# Tuning an antibody against an ArsR-family regulator

The target is an ArsR-family transcriptional regulator from Pseudomonadota, or possibly one domain of it. The antibody's variable fragment sits on a site where a helix and two strands come together with their neighbouring loops.

Target sequence: MAIPLPAEGQPAVIKTDETFESAAELFRVMSAPMRLKIINCLCDGEKNVSYLLTRVHTTQPNMSQHLNTLYQAGLVAKRREGVQIFYRIADQRIVAICEAVCHDIAAKAAS

Starting antibody: VH: QVQLVQSGAEVKKPGASVKVSCKAFGYTFTDFSMHWVRQAPGQGLEWVGWIIPNNGYTNYAQKFQGRVTMTRDTSISTAYMELSRLRSDDTAVYYCARALYDDFILGIWGQGTMVTVSS VL: DIQMTQSPSSVSASVGDRVTIACRASESINNFLNWYQQRPGKAPQLLIYAASNLQSGVPSRFSGSGSGTDFTLTINSLQPEDFATYYCQQSYRLPLTFGGGTKLEIK

Co-folded model of the target and the binder:
């Protein structure tokens, strides 16, 4: 995915040092294969930890650590239902980034 | 018993900044996310942003990006919202609102802080 | 951003009437839809969460229904204290967005 330039006649969005620092942190949080797998599972709706463990082969403590990393970065939201915790994508940008990169890599490998 | 108490009304000139405080009572401050929502006179509700009190992570609505800063002081269970380069269309009541068990259900609201921006 | 469209913008009704307020999301939000009541001069108060669940302390004459893109708030047997403005809000993802509000006037 190329970074688009503003269309002719539209005002450009001003990018600052804070803009680039925030983007770098987003990419750092997304840079773990485990967290990308979790994001992929959450693309179509919220999931509880039990469901995620059936799709992403890891231990519960490791899953919880990665979910907490995503949560503390503001990329997922959670809700409690009894003893279960459900997670969902809070920041839709990470789904778009994952589709732009991971889907293309998988599609090219299959061809 | 669970209560959010906000700082008092503010009158500001265009170009100034305002910092609104929201002190939490009756619960563990770091257990729940905090949101800020504003309402211009006679108008609807507009989400400004949120903060995760545990680590201070924030996300802001695009129209406020670059002008709003949300912080907190966990030692006094207080959240803050600072809005800079004020314009007359920033005149509004600013509410803090605490999430429930779901981060995006706004179950507990402060009383609101009127911020008036006029020449 | 998910746009929330509320209708009507205002309604006048009598005590005892049934009032229905509609809210439409610009894309599917499953059941992540909340309703708030705001009495004049007061902060909003949560009425209904997750489309249909009544918040503690909310009278049973309030009900919510819907999923996907279309949601309704219904007040059965309208009471004088229900004179307020009502807002829907999607809680599906950021940024959180509200409907434009429905002002309910009691005649």
């Amino acid at each position: 995915m190329a970074i688009p330039l503003p269309a002719e006649g539209q005002p450009a969005v001003i990018k600052t040092d804070e803009t680039f620092e925030s983007a770098a942190e987003l990419f750092r949080v997304m840079s773990a294969p485990m967290r990308l797998k979790i994001i992929n599972c959450l693309c179509d709706g919220e999931k509880n930890v039990s469901y995620l463990l059936t799709r992403v082969h890891t231990t519960q403590p490791n899953m919880s650590q990665h979910l907490n990393t995503l949560y503390q970065a503001g990329l997922v939201a959670k809700r409690r239902e009894g003893v279960q915790i459900f997670y969902r994508i809070a920041d839709q940008r990470i789904v778009a980034i994952c589709e732009a990169v991971c889907h293309d890599i998988a599609a090219k490998a299959a061809s | 018993q669970v209560q959010l108490v906000q700082s008092g009304a503010e009158v500001k000139k265009p170009g100034a900044s305002v910092k609104v405080s929201c002190k939490a009572f009756g619960y563990t401050f770091t257990d729940f996310s905090m949101h800020w929502v504003r309402q211009a006179p006679g108008q609807g509700l507009e989400w400004v942003g949120w903060i995760i009190p545990n680590n201070g992570y924030t996300n802001y609505a695009q129209k406020f990006q670059g002008r709003v800063t949300m912080t907190r002081d966990t030692s006094i269970s207080t959240a803050y919202m600072e809005l800079s380069r004020l314009r007359s269309d920033d005149t509004a009541v600013y509410y803090c609102a605490r999430a429930l068990y779901d981060d995006f259900i706004l179950g507990i609201w402060g009383q609101g802080t009127m911020v008036t921006v006029s020449s | 951003d998910i746009q929330m469209t509320q209708s009507p913008s205002s309604v006048s009704a009598s005590v005892g009437d049934r009032v229905t307020i509609a809210c439409r999301a610009s894309e599917s939000i499953n059941n992540f839809l909340n309703w708030y009541q705001q009495r004049p001069g007061k902060a909003p108060q949560l009425l209904i969460y997750a489309a249909s669940n009544l918040q503690s302390g909310v009278p049973s004459r309030f009900s919510g229904s819907g999923s996907g893109t279309d949601f309704t708030l219904t007040i059965n047997s309208l009471q004088p204290e229900d004179f307020a403005t009502y807002y829907c809000q999607q809680s599906y993802r950021l940024p959180l967005t509200f409907g434009g509000g429905t002002k309910l006037e009691i005649k």

HC marks the antibody's heavy chain and LC its light chain, and numbering runs sequentially along each sequence. All structures and outcomes here come from computation, with nothing measured at the bench.

In the starting model, the second HC binding loop, CDR-H2, rests on the target's helical Gln72 and Ala73. CDR-H3 follows the target strand from Ala77 to Arg80, while the LC loops gather around target Glu46, Arg88, Ala90 and Gln92. Each candidate is built on the running best, initially the starting antibody, and its substitutions carry forward only if it takes that place.

## 1. HC Asp103 and LC Leu94

This candidate has leucine in place of HC Asp103 and valine in place of LC Leu94. According to the prediction, it binds far worse than the running best.

HC Asp103 hydrogen-bonds to target Tyr71, lies against Tyr71 and Ala77, and holds the backbone of target Lys78 through both its backbone and its side chain. LC Leu94 rests on target Ala90 and shares a backbone hydrogen bond with it. The variant cannot be placed reliably, and this pairing does not separate the two effects.

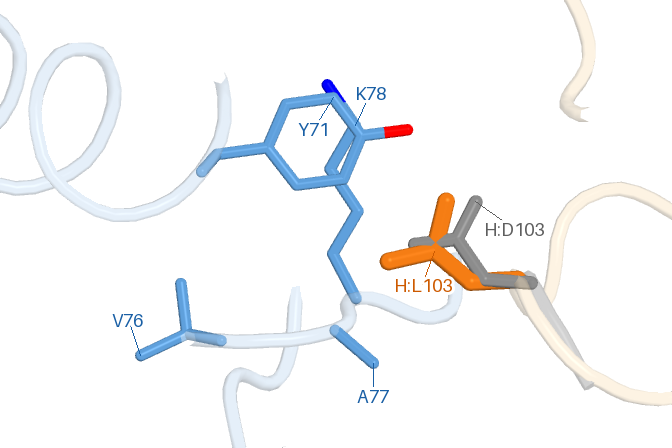
Leucine in place of HC Asp103 is overlaid on the earlier pose, with the old side chain gray, the new one orange and target Tyr71, Val76, Ala77 and Lys78 blue. Each close-up shows one of several predicted models, with close polar atoms joined by dashes; the description keeps to bonds found in a majority of the models.

## 2. HC Asn55 and HC Asp102

Think of aspartate in place of HC Asn55, together with serine in place of HC Asp102, as a large downgrade to predicted binding.

HC Asn55 hydrogen-bonds to the side chain and backbone of target Gln72. HC Asp102 leans on target Arg79 and forms a salt bridge with target Arg88. Aspartate lacks asparagine's donor group and serine has no charge, so either change could hurt, but the variant's contacts are uncertain.

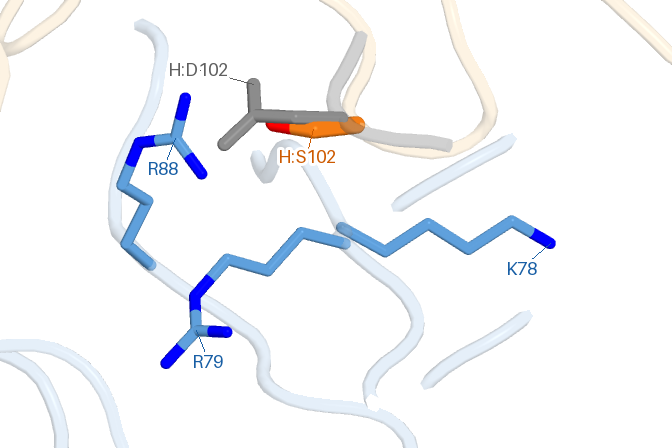
Serine in place of HC Asp102 is overlaid on the earlier pose beside target Lys78, Arg79 and Arg88.

## 3. HC Tyr101

The computed outcome of asparagine in place of HC Tyr101 is a more stable complex, and this becomes the running best.

Both residues share a backbone hydrogen bond with target Arg80. Where tyrosine lies against the arginine, asparagine adds a side-chain hydrogen bond. A compact polar partner may suit this charged residue better than a ring does.

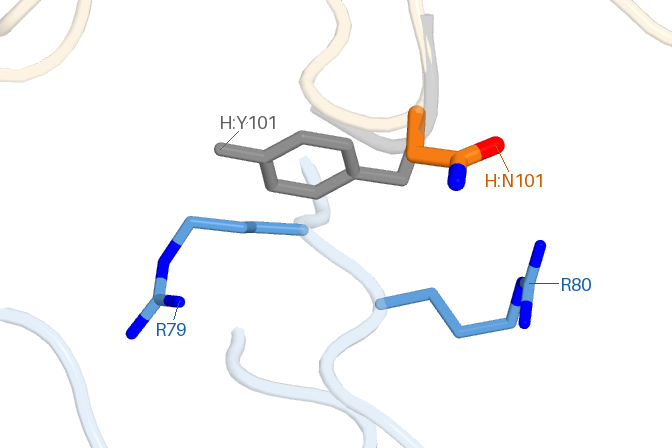
Asparagine in place of HC Tyr101 appears with target Arg79 and Arg80.

## 4. HC Asp102

Versus the running best, the candidate with glutamine in place of HC Asp102 is predicted to bind far worse.

Glutamine is longer and neutral, so it cannot reproduce the salt bridge to target Arg88. That loss may contribute, though no dependable pose emerges to confirm it.

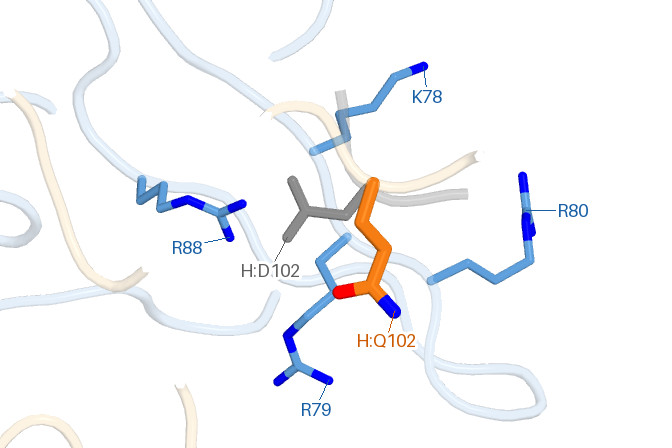
Glutamine in place of HC Asp102 appears with target Lys78, Arg79, Arg80 and Arg88.

## 5. LC Ser91

Next comes phenylalanine in place of LC Ser91. Predicted outcome: a large loss of affinity.

This CDR-L3 serine hydrogen-bonds to target Arg88 through its backbone. Phenylalanine has the same backbone atoms, so the trouble plausibly comes from its ring crowding the arginine or distorting the loop. The model leaves the new arrangement unresolved.

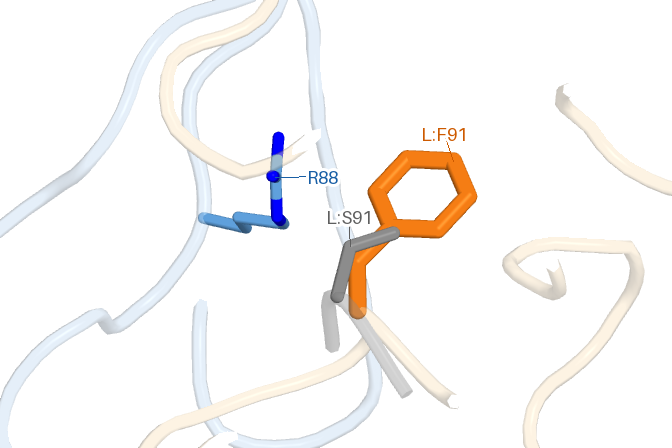
Phenylalanine in place of LC Ser91 is shown beside target Arg88.

## 6. HC Asp102

According to the prediction, the variant with glutamate in place of HC Asp102 binds far worse than the running best.

Glutamate keeps the negative charge and adds just one methylene group, yet the antibody no longer settles convincingly on the target. Charge alone seems insufficient: fitting against target Arg79 while pairing with Arg88 probably also takes aspartate's shorter reach.

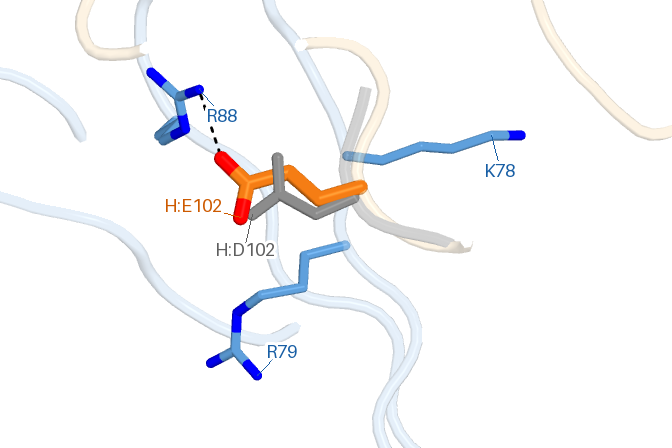
Glutamate in place of HC Asp102 is shown with target Lys78, Arg79 and Arg88.

## 7. HC Asn54 and HC Asp103

Think of aspartate in place of HC Asn54, plus serine in place of HC Asp103, as a steep downgrade to modelled binding.

HC Asn54 only grazes target Gln72, whereas HC Asp103 bonds to target Tyr71 and Lys78. Serine may be unable to span those partners. With two changes and no trustworthy pose, however, the cause stays open.

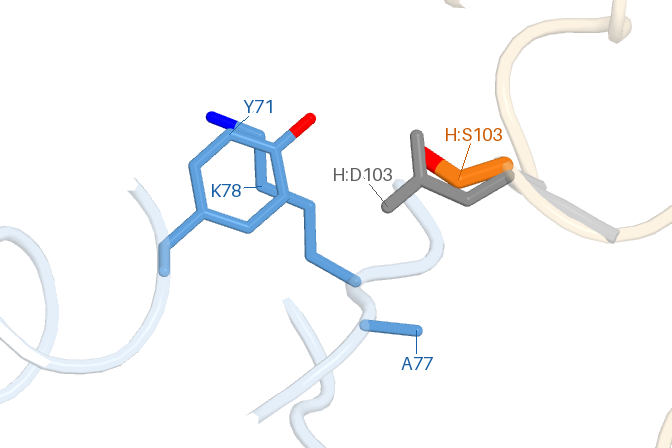
Serine in place of HC Asp103 is overlaid on the earlier pose near target Tyr71, Ala77 and Lys78.

## 8. LC Ser91

The predicted outcome of tryptophan in place of LC Ser91 is a strongly destabilized complex.

Like phenylalanine, tryptophan leaves the antibody's placement uncertain. The two results suggest there is little room for a ring where this backbone meets target Arg88.

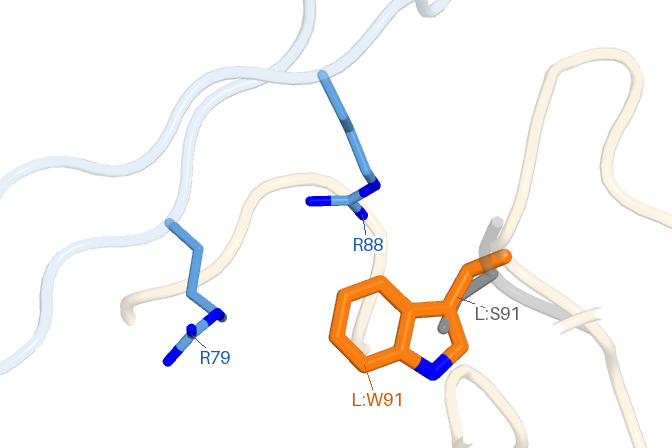
Tryptophan in place of LC Ser91 is overlaid on the earlier pose near target Arg79 and Arg88.

## 9. HC Asn101

Versus the running best, the candidate with proline in place of HC Asn101 is expected to bind worse.

Proline still touches target Arg80, but both the backbone and side-chain hydrogen bonds disappear. It has neither a backbone NH nor a polar side chain, and it restricts the loop's shape, which likely makes it a poor partner for this strand.

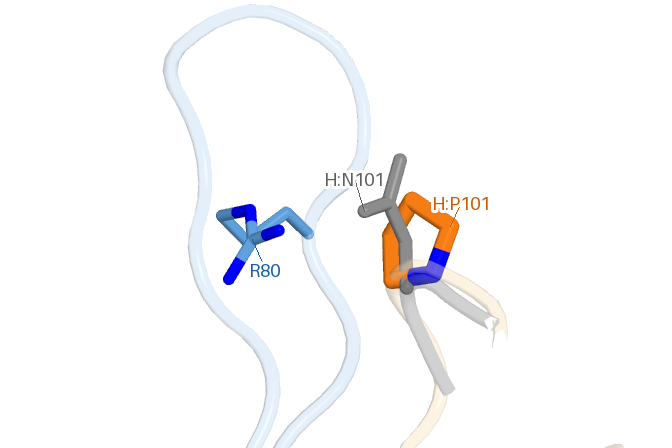
Proline in place of HC Asn101 appears beside target Arg80.

## 10. LC Phe32

Here the substitution is asparagine in place of LC Phe32. Predicted outcome: a sharp drop in affinity.

The CDR-L1 phenylalanine lies against target Glu46 and Arg88. A flat ring offers a broad surface to such side chains, which a small amide probably cannot match. The variant's own contacts cannot be read with confidence.

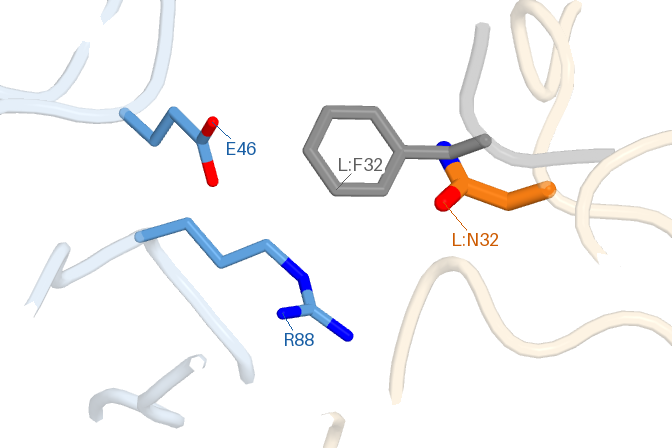
Asparagine in place of LC Phe32 appears with target Glu46 and Arg88.

## 11. HC Ile52 and HC Asn59

This candidate carries leucine in place of HC Ile52 and glutamate in place of HC Asn59. According to the prediction, it binds far worse than the running best.

In this comparison, either residue at HC 52 only brushes target Tyr71, Gln72 and Gly74. HC Asn59 skims target Gly74 and Asp91, and glutamate brings a negative charge close to that aspartate. HC Tyr57 also shifts, leaving target Gln72 to touch Gly74 and hydrogen-bond to the Ala73 backbone. Repulsion is a plausible cause of the loss, although neither substitution is tested alone.

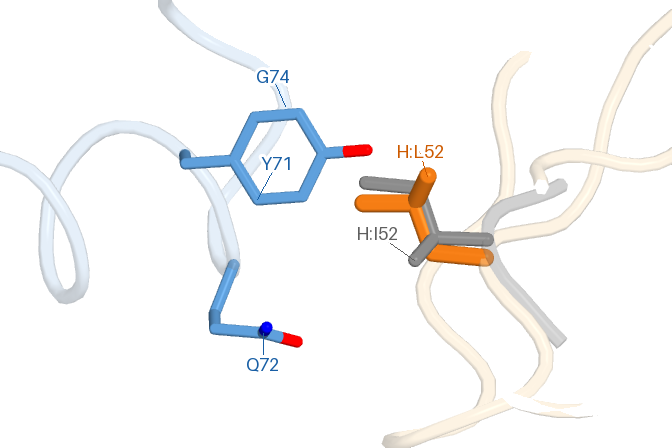
Leucine in place of HC Ile52 is shown with target Tyr71, Gln72 and Gly74.

## 12. LC Phe32

Think of aspartate in place of LC Phe32 as a major downgrade to predicted binding.

An acid could in principle pair with target Arg88, but target Glu46 is also nearby, and no reliable pose results. Since neutral asparagine fares badly too, the missing ring is a simpler explanation than repulsion alone.

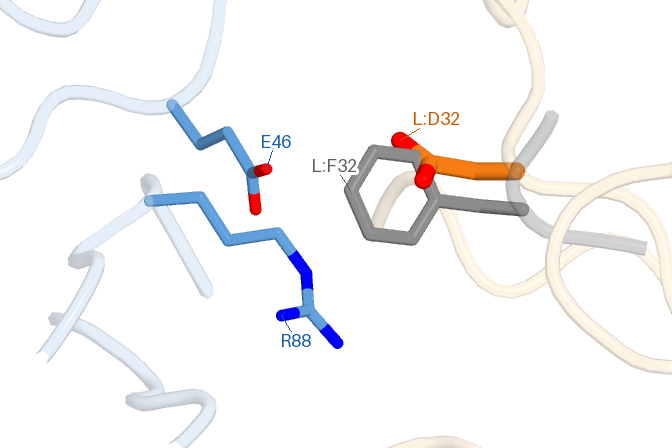
Aspartate in place of LC Phe32 is shown with target Glu46 and Arg88.

## 13. HC Asp103

The modelled outcome of valine in place of HC Asp103 is a much less stable complex.

Valine's branched hydrocarbon cannot hydrogen-bond to target Tyr71 or the Lys78 backbone. The new geometry is uncertain, but removing those side-chain bonds probably loosens CDR-H3 from the strand.

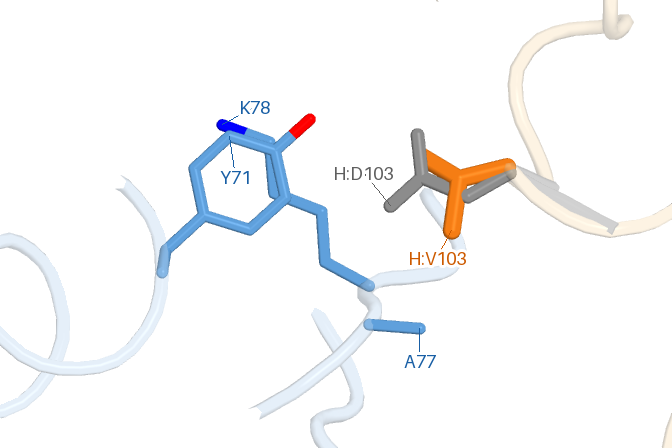
Valine in place of HC Asp103 is overlaid on the earlier pose beside target Tyr71, Ala77 and Lys78.

## 14. HC Asp103

Versus the running best, leucine in place of HC Asp103, now on its own, gives far weaker predicted binding.

Again the model finds no convincing placement, so this substitution is damaging even without its partner from candidate 1. Leucine roughly shares aspartate's shape, which suggests that target Tyr71 and Lys78 need the carboxylate's hydrogen bonds as well as its bulk.

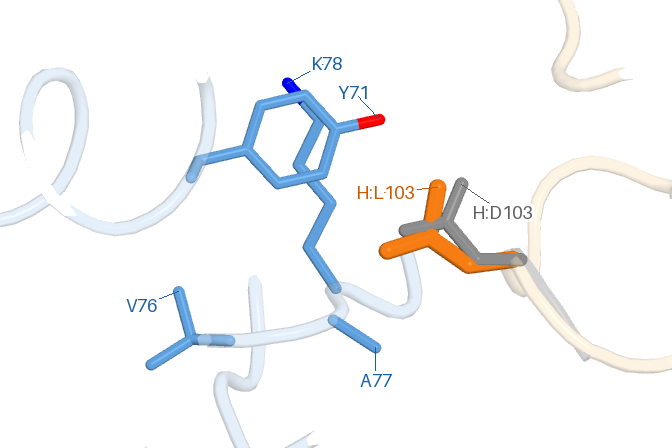
Leucine in place of HC Asp103 is overlaid on the earlier pose with target Tyr71, Val76, Ala77 and Lys78.

## 15. HC Tyr57

This candidate puts histidine in place of HC Tyr57. Predicted outcome: a gain of affinity, making it the running best.

Going into this comparison, the tyrosine rests on target Gln72 and Ala73. Histidine stays against Ala73 and hydrogen-bonds to its backbone. The smaller ring, with its built-in nitrogens, seems well suited to reach the backbone at the end of the helix.

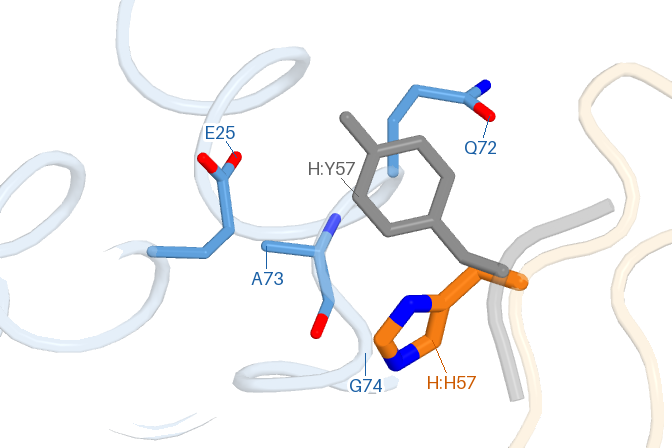
Histidine in place of HC Tyr57 appears with target Glu25, Gln72, Ala73 and Gly74.

## 16. LC Arg93

According to the prediction, the variant with tyrosine in place of LC Arg93 binds better than the running best, which it replaces.

Arginine lies against target Gln92, while tyrosine covers both Gln92 and Ala90. Elsewhere, HC Ile52 loses its packing against target Gln72. The ring's added contact with a nonpolar alanine may outweigh that loss.

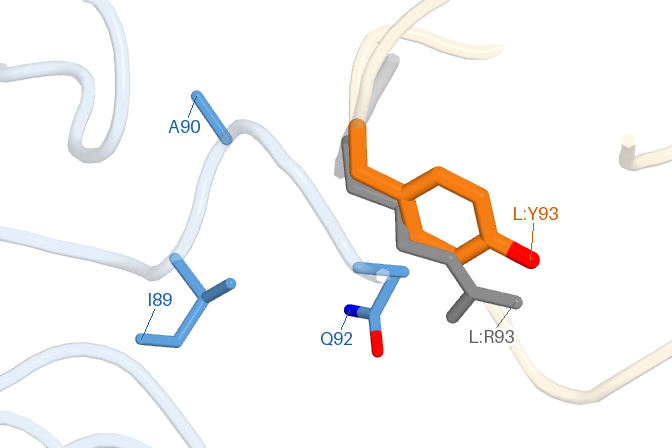
Tyrosine in place of LC Arg93 appears with target Ile89, Ala90 and Gln92.

## 17. HC Asp102

Think of serine in place of HC Asp102, this time alone, as a large downgrade to computed binding.

The antibody has no well-defined pose, even without the second change from candidate 2. Taken with glutamine and glutamate, serine suggests that the site at target Arg79 and Arg88 needs both a short side chain and a negative charge.

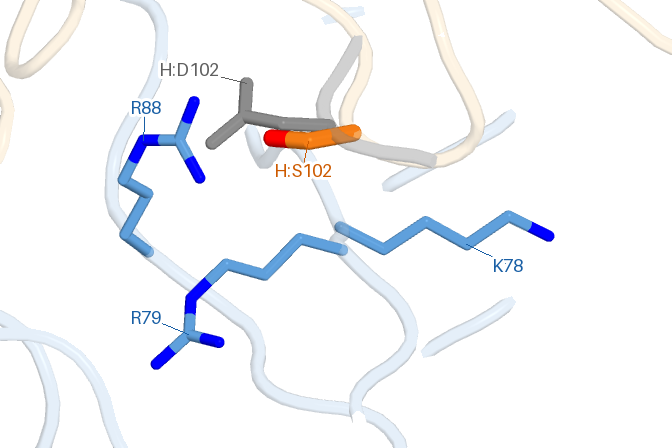
Serine in place of HC Asp102 is shown with target Lys78, Arg79 and Arg88.

## 18. HC Asn55 and LC Ser91

With phenylalanine in place of HC Asn55 and glycine in place of LC Ser91, the predicted outcome is a more stable complex. Both substitutions carry forward.

By this stage HC Asn55 touches target Gln72 without its original hydrogen bonds, and phenylalanine keeps that contact. LC Gly91 preserves the backbone bond to target Arg88, while HC His57 gains contact with target Gly74. A broader surface on the helix or more freedom in CDR-L3 could help, but the contacts change little and cannot assign the credit.

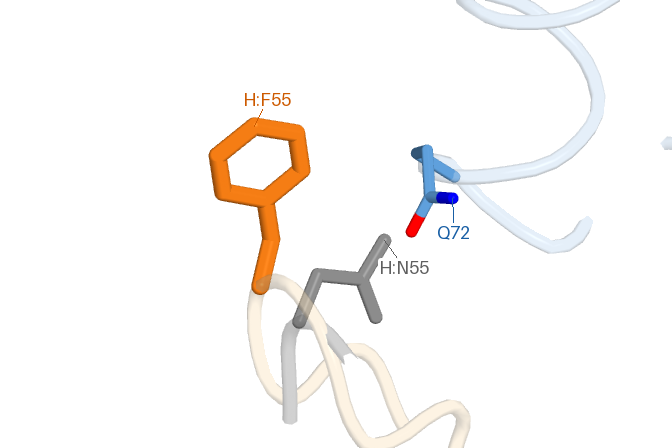
Phenylalanine in place of HC Asn55 is shown beside target Gln72.

## The resulting design

Candidate 18 is the best overall, with a confidently modelled interface and far better predicted binding than the start. It carries HC Phe55, HC His57, HC Asn101, LC Gly91 and LC Tyr93.

Final antibody: VH: QVQLVQSGAEVKKPGASVKVSCKAFGYTFTDFSMHWVRQAPGQGLEWVGWIIPNFGHTNYAQKFQGRVTMTRDTSISTAYMELSRLRSDDTAVYYCARALNDDFILGIWGQGTMVTVSS VL: DIQMTQSPSSVSASVGDRVTIACRASESINNFLNWYQQRPGKAPQLLIYAASNLQSGVPSRFSGSGSGTDFTLTINSLQPEDFATYYCQQGYYLPLTFGGGTKLEIK

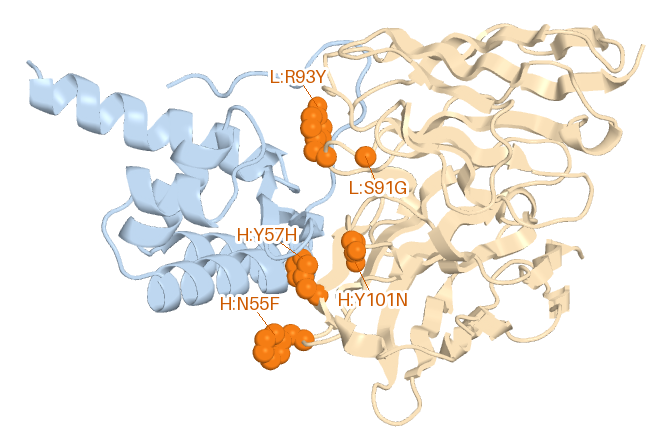
The whole final complex shows the target in pale blue and the antibody in pale orange, with side chains that differ from the start as orange spheres.

## What this target wants from a binder

The predictions favor two aspartates at the heart of CDR-H3: HC Asp102 to pair with target Arg88, and HC Asp103 to link target Tyr71 with the Lys78 backbone. Beside them, HC Phe104, which is never varied, covers target Ala77 and Ala90. HC 101 does best as asparagine, with its backbone bonded to target Arg80. Its side-chain hydrogen bond is less certain, since the final model shows packing there instead.

On the LC side, the models prefer phenylalanine at 32 against target Glu46 and Arg88, a small residue at 91, and tyrosine at 93 over target Ala90 and Gln92. Backbone hydrogen bonds tie LC 91 and 92 to target Arg88, and LC 94 to target Ala90. At the target helix, histidine is favored at HC 57, while phenylalanine at HC 55 is supported only together with LC Gly91.

The predictions argue against replacing either aspartate, even with glutamate at HC 102. They also disfavor proline at HC 101, bulky rings at LC 91 and small polar residues at LC 32. More tentatively, they suggest keeping negative charge away from target Asp91.